# Fitting a nanobody to a STAS/SEC14 domain protein

The starting design is a 118-residue nanobody with no settled place on its target: modelling cannot position it with confidence. The target is a STAS/SEC14 domain-containing protein from Alphaproteobacteria, possibly a single domain of it. Every structure and binding outcome here is computed, and none has been tested by experiment.

Target sequence: MPLYWTIDSRQQLVVVTAEGDVTRADVDDYLDAIEGGGAVAYRKLCDGRAGSLVMTHDEMMAVAVRFRSYHHRPVGALAIVLPHDKAEPVARMLGILASAERPLKLFTSLAPAQRWIDSLVPAQ

Starting nanobody: QVQLVEYGGGSVQAGGYLRLSCVASGSISLFDLVGWYRQAPGKERELVASITRSGSLDYADSVKGRFTISRDNAKNTVYLQMNSLKPEDTAVYYCAALDIYEDGTLYWGQGTQVTVSS

Here is the predicted structure of the unmutated complex.
Amino acid sequence: MPLYWTIDSRQQLVVVTAEGDVTRADVDDYLDAIEGGGAVAYRKLCDGRAGSLVMTHDEMMAVAVRFRSYHHRPVGALAIVLPHDKAEPVARMLGILASAERPLKLFTSLAPAQRWIDSLVPAQ
Amino acid sequence: QVQLVEYGGGSVQAGGYLRLSCVASGSISLFDLVGWYRQAPGKERELVASITRSGSLDYADSVKGRFTISRDNAKNTVYLQMNSLKPEDTAVYYCAALDIYEDGTLYWGQGTQVTVSS
Repeated sequence: MPLYWTIDSRQQLVVVTAEGDVTRADVDDYLDAIEGGGAVAYRKLCDGRAGSLVMTHDEMMAVAVRFRSYHHRPVGALAIVLPHDKAEPVARMLGILASAERPLKLFTSLAPAQRWIDSLVPAQ
Repeated sequence: QVQLVEYGGGSVQAGGYLRLSCVASGSISLFDLVGWYRQAPGKERELVASITRSGSLDYADSVKGRFTISRDNAKNTVYLQMNSLKPEDTAVYYCAALDIYEDGTLYWGQGTQVTVSS
């Protein structure tokens, strides 16, 4: 499994770790879990340093359309951790994610990302 | 702290054109992505067009062939040329920039109104 996540209802926090090749099916499984777990509005910390997206442009668009399908629901803040050399290949996906009305911030290391997420109040 | 300011909004008849400008207070060449977004009344904000640091382009299907994003790094400016405008293009247009290199911050402009009348 290249995506690993925990959903913490007490902290209203989702932690996601990517390890290896992340496919569209892997992302769909994650999205099913946050929808089914009632966690769309939770803050999200995504560590992508050990992962790589293996998706075509059309697959990335389909994921982006799914992100937008939350129709008037608040979407929680998102912190993403990526190495510098991985940011450009995913910049298009990040541009689509930025259309959501939520705090979005990218980091090159986990500690600043964790501090930023911890500084936010839980989404209401 | 990067500031983004949009210019060039206004009213135009259907079939007309407008050119939006987004001027950044810092170097635009350092952003990993720069883009134009729009939000019509009662609708969610959507990506219209974006350009990455390497020059890769992305457009919403509804604007392909009509809108062109470009940048002028010397002027720290991103442009959106909007041709063959339709009433459905009426929205507030926002400039946004993503700077992963320095602090990972997503910057937004204050928006400019575009109104297309039939």

Residues are numbered sequentially along each chain, without an antibody numbering scheme. Mutations are always in the binder, whose variable loops are CDR1, CDR2 and CDR3. Each trial modifies the baseline, the best design so far, and is judged against it.

## Trial 1: S56R+L98F+Y101S

Against the baseline, S56R+L98F+Y101S is predicted to make a poorer binder. CDR2 gains a long, positive side chain, while CDR3 gains one aromatic ring and loses another. Neither design docks reliably, so contacts cannot explain the drop, and the starting design remains the baseline.

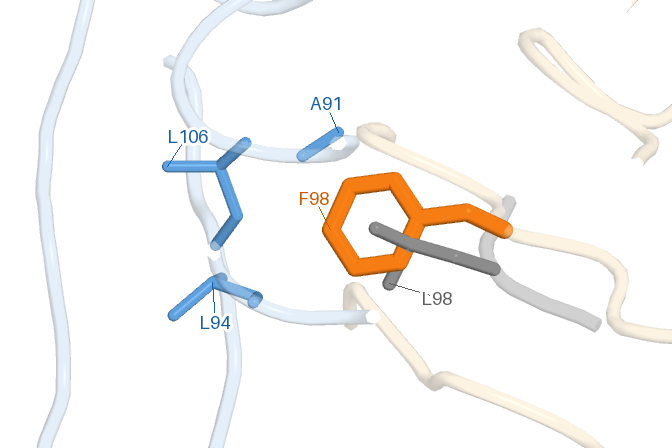
L98F near target Ala91, Leu94 and Leu106, with the old side chain gray, the new one orange and target residues blue. Throughout, dashed lines are the polar contacts of just the one model drawn; the discussion ignores those that don't recur across predictions.

## Trial 2: L33W+T52K+L98I

Bearing L33W+T52K+L98I, the nanobody is expected to bind less strongly. The mutations put a bulky indole in CDR1, a positive charge in CDR2 and a β-branched side chain in CDR3. Its placement stays uncertain, and the set is dropped.

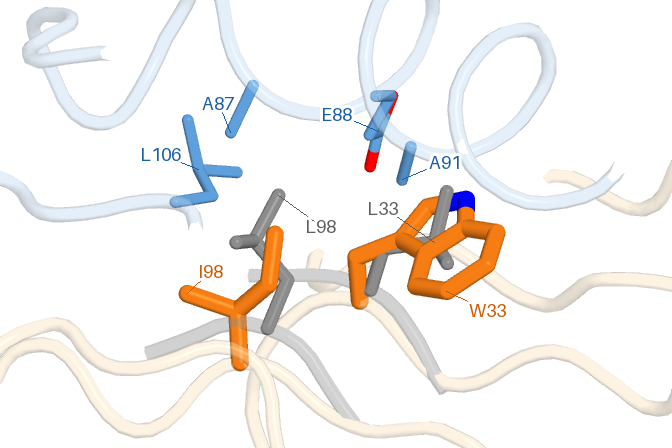
L33W and L98I with target Ala87, Glu88, Ala91 and Leu106, the old binder laid onto the new pose.

## Trial 3: L33V+G104F+T105Y

With L33V+G104F+T105Y, the binder appears in the model to hold less tightly. Position 33 in CDR1 shrinks, and CDR3 takes on neighbouring aromatics, one replacing a flexible glycine. The rings offer more surface for packing, but no dependable interface emerges. The baseline stands.

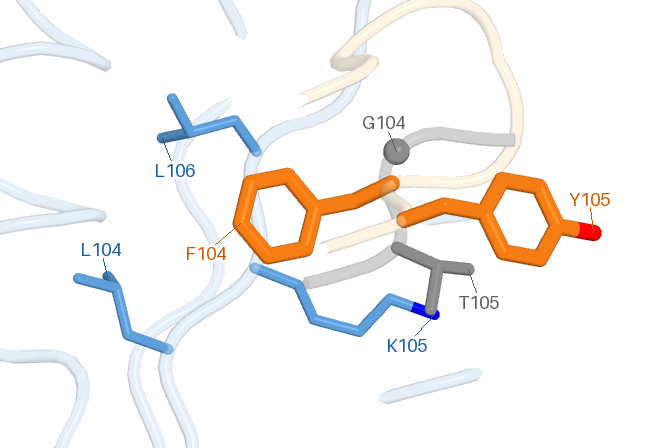
G104F and T105Y beside target Leu104, Lys105 and Leu106.

## Trial 4: I100R+G104S+L106T

Think of I100R+G104S+L106T as a downgrade to predicted binding. All three mutations make CDR3 more polar, and two remove hydrophobic side chains. With no trustworthy pose, we cannot tell whether that is the cause. None is kept.

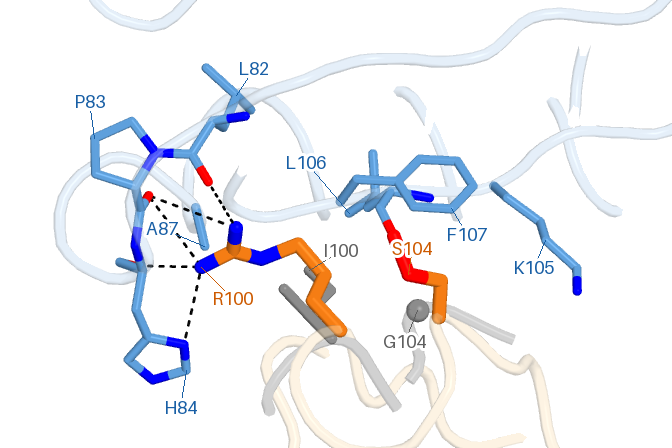
I100R and G104S near target His84, Ala87, Lys105 and Leu106.

## Trial 5: T52R+D58W+L98V

If T52R+D58W+L98V is introduced, the computed verdict is impaired binding. CDR2 becomes bulkier and more positive, and position 98 in CDR3 gets shorter. The nanobody still finds no definite site, so the baseline is unchanged.

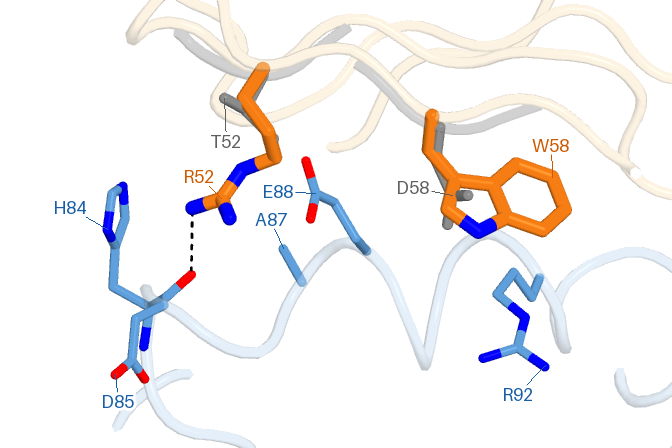
T52R and D58W with target His84, Glu88 and Arg92, the old binder laid onto the new pose.

## Trial 6: L33A+S56I+D58E

L33A+S56I+D58E undermines the modelled interaction. CDR1 loses most of a leucine side chain, while CDR2 gains a hydrophobic residue and keeps its negative charge on a longer arm. There are no reliable contacts to compare, and the variant is set aside.

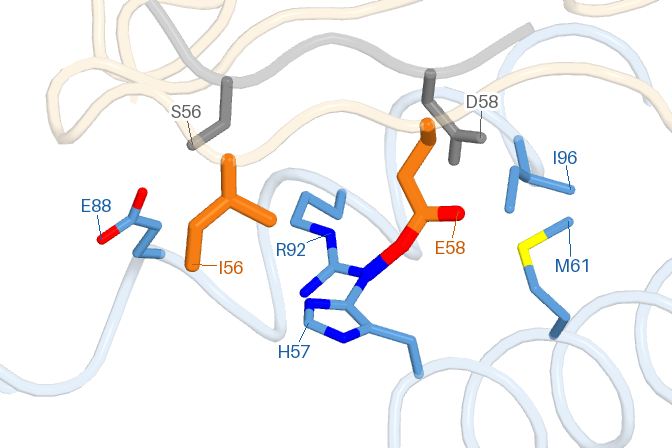
D58E and S56I near target His57, Met61, Glu88, Arg92 and Ile96.

## Trial 7: L33M+S54R+L98T

Against the baseline, L33M+S54R+L98T is predicted to leave a weaker binder. Methionine keeps CDR1 hydrophobic but more flexible, arginine adds charge to CDR2, and threonine brings a hydroxyl to CDR3. Docking remains unresolved, and nothing carries forward.

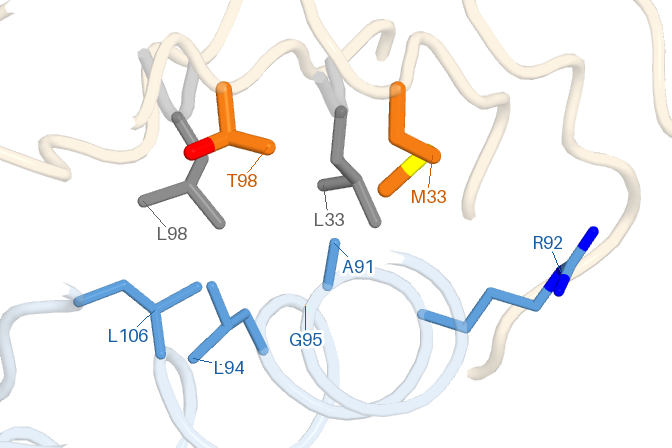
L33M and L98T beside target Ala91, Arg92, Leu94, Gly95 and Leu106.

## Trial 8: L33I+R53F+L98S

Bearing L33I+R53F+L98S, the nanobody has lower predicted affinity and is discarded. CDR1 changes only in branching, CDR2 trades a charge for a ring, and CDR3 loses a leucine. Every set so far that replaces the binder's Leu98 has fared worse, though companion mutations and uncertain poses prevent blaming that position.

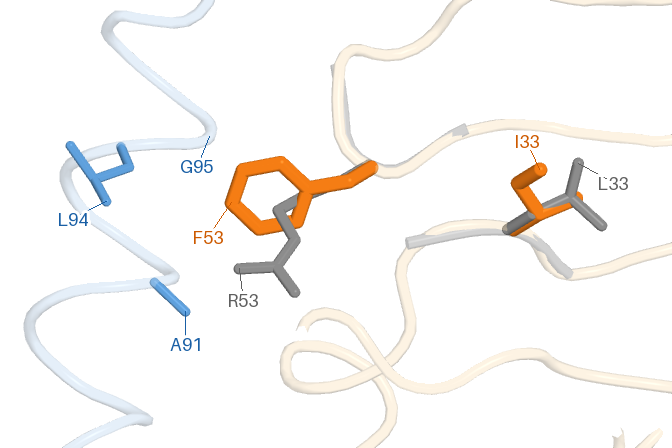
R53F and L33I with target Ala91, Leu94 and Gly95, the old binder laid onto the new pose.

## Trial 9: L33Y+S54K+S56Y

With L33Y+S54K+S56Y, the binder is computed to hold about as tightly as before. CDR1 and CDR2 each gain a tyrosine, which can both pack and hydrogen-bond, and CDR2 also gains a lysine. A tie between two poorly placed designs says little about these side chains, and the baseline stays.

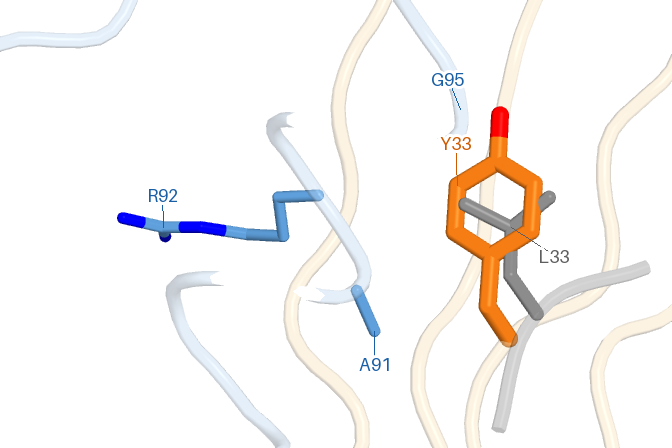
L33Y near target Ala91, Arg92 and Gly95.

## Trial 10: D103E+G104R+T105V

Think of D103E+G104R+T105V as a step down in expected binding. This stretch of CDR3 now carries long, oppositely charged neighbours followed by a valine. The model again settles on no pose that could explain the result, and the mutations are dropped.

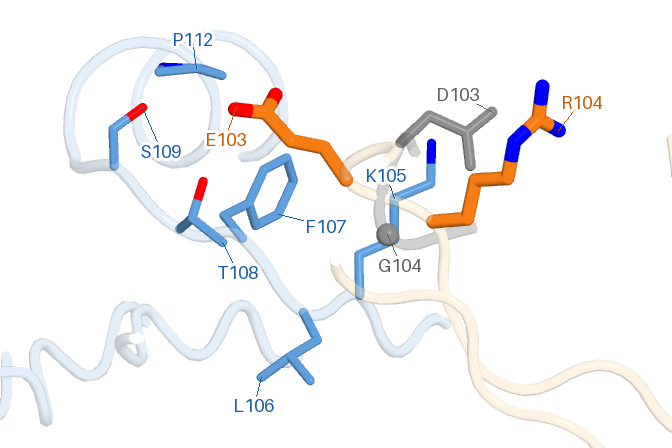
D103E and G104R beside target Lys105, Leu106, Phe107 and Thr108.

## Trial 11: S54Q+S56A+D58R

If S54Q+S56A+D58R is introduced, predicted binding suffers. All three lie in CDR2, replacing two serines and reversing the charge at position 58. No clear docking arrangement results, so the starting design is still the baseline.

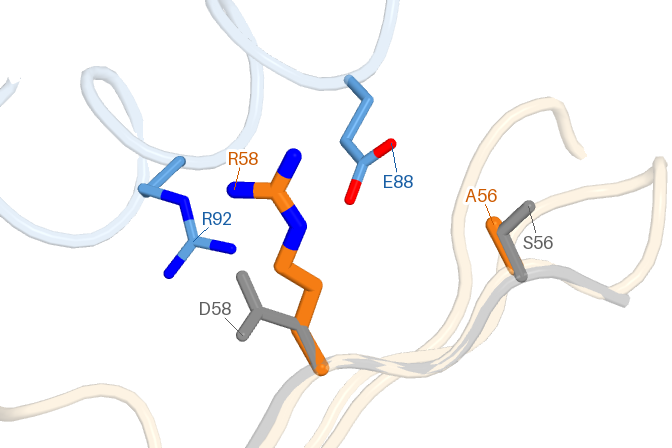
D58R and S56A with target Glu88 and Arg92, the old binder laid onto the new pose.

## Trial 12: L33F+D58L+T105R

L33F+D58L+T105R greatly reinforces the modelled interaction and becomes the new baseline. Where the old residues had no definable contacts, there is now an interface to read. The binder's Phe33, in CDR1, lies against Ala91, Arg92 and Gly95 on a target helix. Alanine and glycine leave a shallow surface that a hydrophobic side chain can cover.

In CDR2, the binder's Leu58 meets target His57 and Arg92, while its Arg105 in CDR3 makes no lasting contact. Glutamate, arginine and tryptophan at position 58 all appeared in poorer designs, so a medium-sized aliphatic residue may suit this spot. The mutations arrive together, however, and none can claim the gain alone.

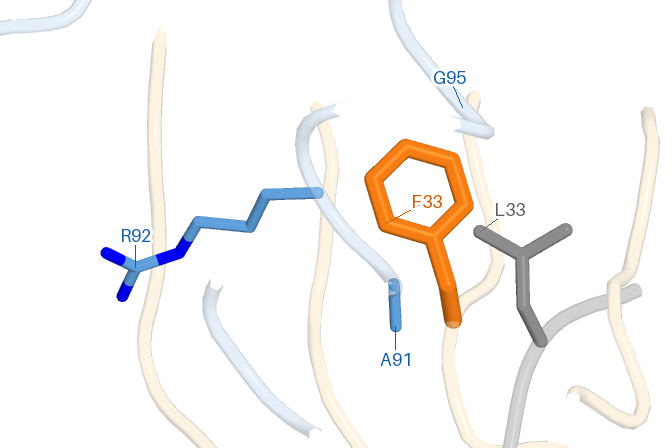
L33F against target Ala91, Arg92 and Gly95.

## Trial 13: D32L+F33L+S56G

Against the baseline, D32L+F33L+S56G is predicted to make a far better binder, and all three mutations carry forward. In CDR1, the binder's Asp32 only grazed target Ala91, whereas Leu32 nestles against Ala87 and Ala91, plausibly a better match for their methyl groups. Position 33 returns to leucine and retains only its contact with target Gly95. In CDR2, Gly56 gives up the serine's hydrogen bond to target Arg92.

The whole pose also shifts, engaging the nanobody's framework. Its Tyr37 rests on target Ser99, its Glu44 meets His71, and its Arg45 hydrogen-bonds to the Ser99 backbone. Meanwhile, binder Thr52, Leu98 and Ile100 lose packing against target Glu88, Ala91 and Val90, respectively. The gain may owe more to this reseating than to any one side chain.

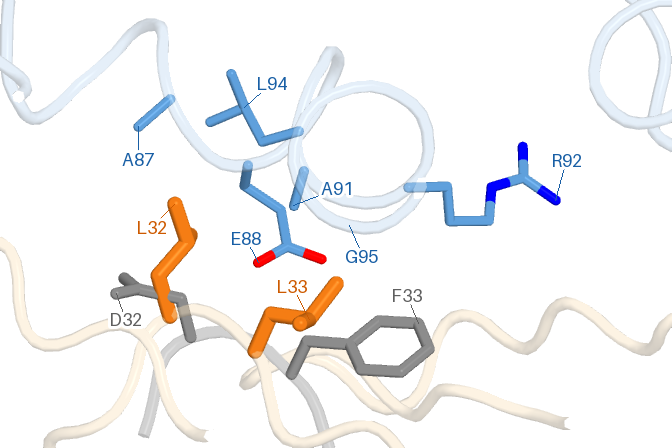
F33L and D32L near target Ala87, Glu88, Ala91, Arg92, Leu94 and Gly95.

## Trial 14: L33F+L58V+L98Y

Bearing L33F+L58V+L98Y, the nanobody is expected to bind much less strongly, and the baseline holds. The binder's Leu58 had reached target His57, Met60, Met61, Arg92 and Ile96. The shorter valine keeps only Arg92 and Ile96, probably leaving the methionine patch poorly covered.

The binder's Phe33 spreads from target Gly95 onto Leu94 and Ala98. Its Tyr98 leaves target Leu94, stays on Leu106, adds Lys105 and hydrogen-bonds to the Leu106 backbone. Elsewhere, the binder loses the Arg45 bond to Ser99, the Glu46 salt bridge to Arg68 and the Leu57 backbone bond to Arg92. Phe33 was part of a large gain in trial 12, so its effect may depend on its neighbours and the pose.

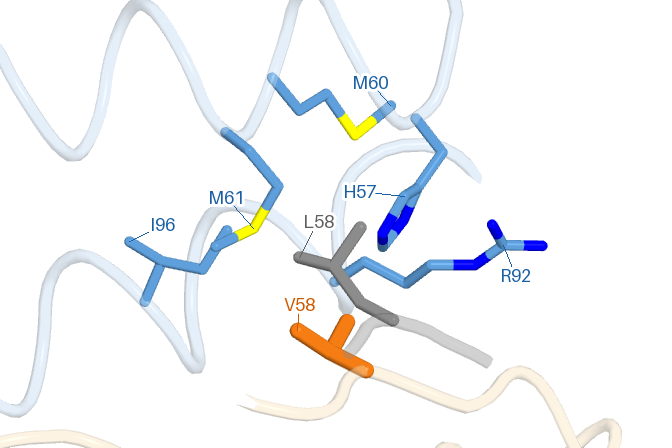
L58V beside target His57, Met60, Met61, Arg92 and Ile96.

## Trial 15: L33W+I100L+L106F

With L33W+I100L+L106F, the binder appears in the model to hold far less tightly, and the set is rejected. Locally, packing grows. The binder's Trp33 covers target Ala91 and Arg92 as well as Gly95, and its Phe106 extends from target Ala98 to Leu94, Gly95 and Leu104. Its Leu100 still touches target His84 and Leu106 and reaches Phe107 and Thr108, but lacks the backbone hydrogen bond that Ile100 made to His84.

The framework again loses its Arg45 bond to target Ser99 and its Glu46 salt bridge to Arg68. Extra bulk may nudge the nanobody off these polar anchors, though the responsible mutation is not isolated.

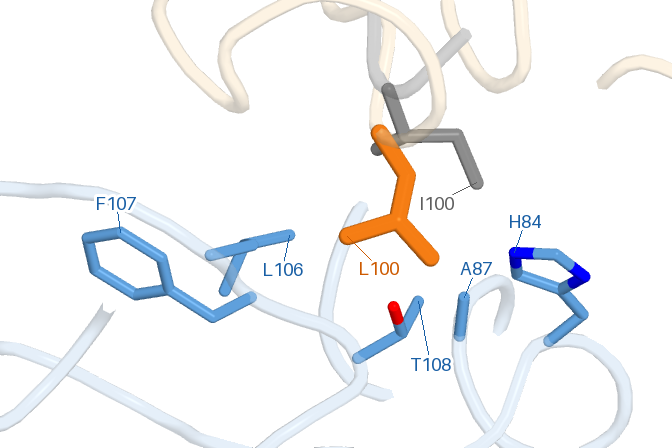
I100L near target His84, Ala87, Leu106, Phe107 and Thr108.

## Trial 16: I100P+D103H+G104I

Think of I100P+D103H+G104I as a major downgrade to predicted binding, so the baseline stays. Proline has no backbone NH and restricts the shape of CDR3. The binder's Pro100 loses both the packing and the hydrogen bond to target His84, and bonds backbone to backbone with target Leu106 instead.

The binder's Asp103 and Gly104 had only brushed the target strand around Lys105. His103 now has no stable partner, while Ile104 presses on target Pro103, Leu104 and Lys105. Binder Leu33 leaves Gly95, and the same Arg45 and Glu46 anchors disappear, suggesting that a stiffer loop disturbs the wider fit.

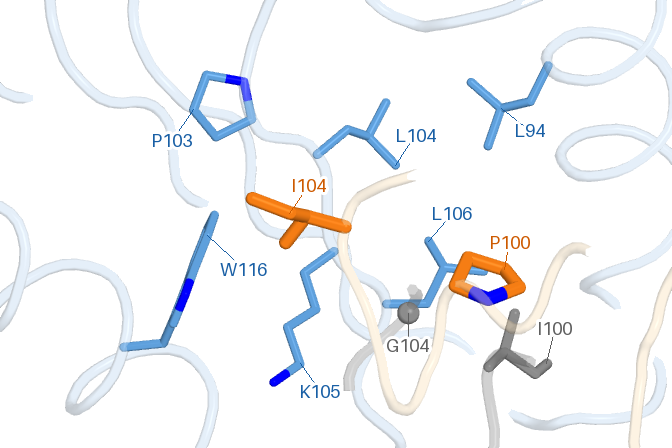
G104I and I100P with target Leu94, Pro103, Leu104, Lys105 and Leu106, the old binder laid onto the new pose.

## Trial 17: T52L+D103Y+G104Q

If T52L+D103Y+G104Q is introduced, the computed verdict is severe impairment, and the baseline is retained. The binder's Thr52, in CDR2, had hydrogen-bonded to target Glu88 while touching Ala91, and leucine has no hydroxyl for that bond. Tyrosine and glutamine also add bulk where CDR3 skimmed the target strand. Either change could matter, but the model can no longer place the nanobody reliably, so there are no new contacts to inspect.

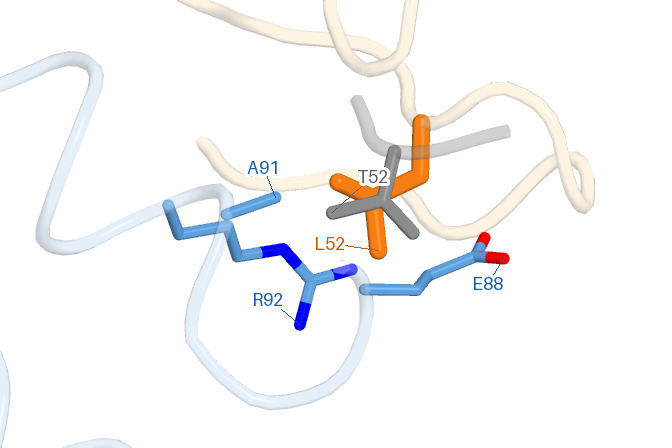
T52L near target Glu88, Ala91 and Arg92.

## Trial 18: Y59R+Y101F+L106F

Y59R+Y101F+L106F strengthens the modelled interaction and becomes the baseline. In CDR2, the binder's Arg59 keeps the tyrosine's hydrogen bond to target His57, which uses the binder's backbone. In CDR3, Phe101 sits against target His84 just as Tyr101 did.

The clearest change is at binder position 106, where leucine touched only target Ala98 and phenylalanine also covers Leu94, Gly95 and Leu104. Binder Leu32 adds contact with target Glu88, Leu33 with Ala91, and Arg45 gains a hydrogen bond to the Ala98 backbone. Phe106 covered the same patch in trial 15, so it cannot guarantee a gain. It may help only when the surrounding anchors survive.

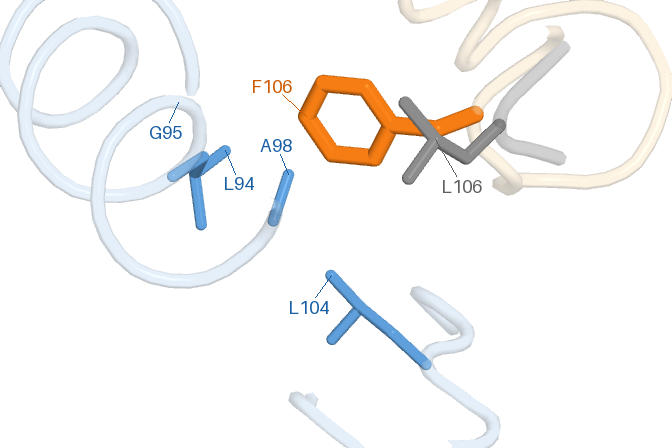
L106F against target Leu94, Gly95, Ala98 and Leu104.

## The resulting design

The best design is that of trial 18, with a confidently modelled interface and far better predicted binding than the start. It carries D32L+S56G+D58L+Y59R+Y101F+T105R+L106F, with position 33 back at its original leucine.

Final nanobody: QVQLVEYGGGSVQAGGYLRLSCVASGSISLFLLVGWYRQAPGKERELVASITRSGGLLRADSVKGRFTISRDNAKNTVYLQMNSLKPEDTAVYYCAALDIFEDGRFYWGQGTQVTVSS

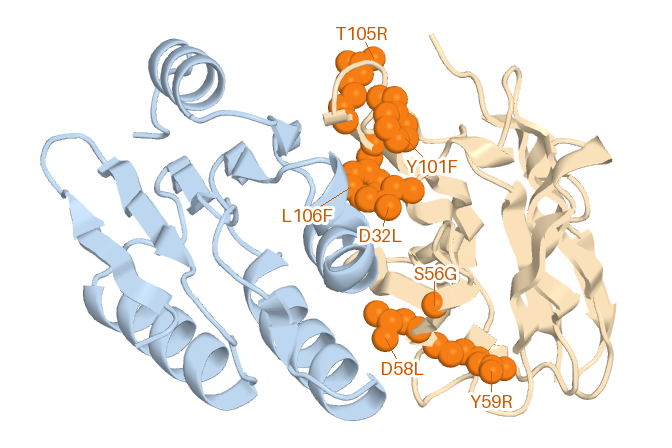
The whole final complex, with the target pale blue, the binder pale orange and side chains that differ from the start as orange spheres.

## What this target wants from a binder

The predictions favor hydrophobic cover along the target helix from Ala87 to Ser99 and on the surfaces flanking it. Binder Leu32 and Leu33 lie over the helix's alanines, and Leu58 reaches Met60, Met61 and Ile96. Binder Leu98 bridges target Leu94 and Leu106, the Phe106 ring covers the patch around Gly95 and Ala98, and Ile100 and Phe101 meet target His84.

They also favor polar anchors around that core. Small hydroxyl-bearing residues at binder positions 52 and 54 hydrogen-bond to target Glu88, and the binder's Gly104 pairs backbone to backbone with target Leu106. In the framework, Tyr37 bonds to the backbone of target Gly95, Arg45 bonds to those of Ala98 and Ser99, and acidic Glu46 pairs with Arg68. The binder's Asp61 sits near the like-charged target Asp58, a possible liability that no trial tests.

Once this pose is established, the predictions disfavor sets that shorten binder Leu58, enlarge positions 33 or 98, replace Ile100 or Gly104, or remove the hydroxyl at position 52. Each warning rests on combined mutations. The most consistent lesson is that added local packing goes with poorer predicted binding when it comes at the expense of the framework anchors.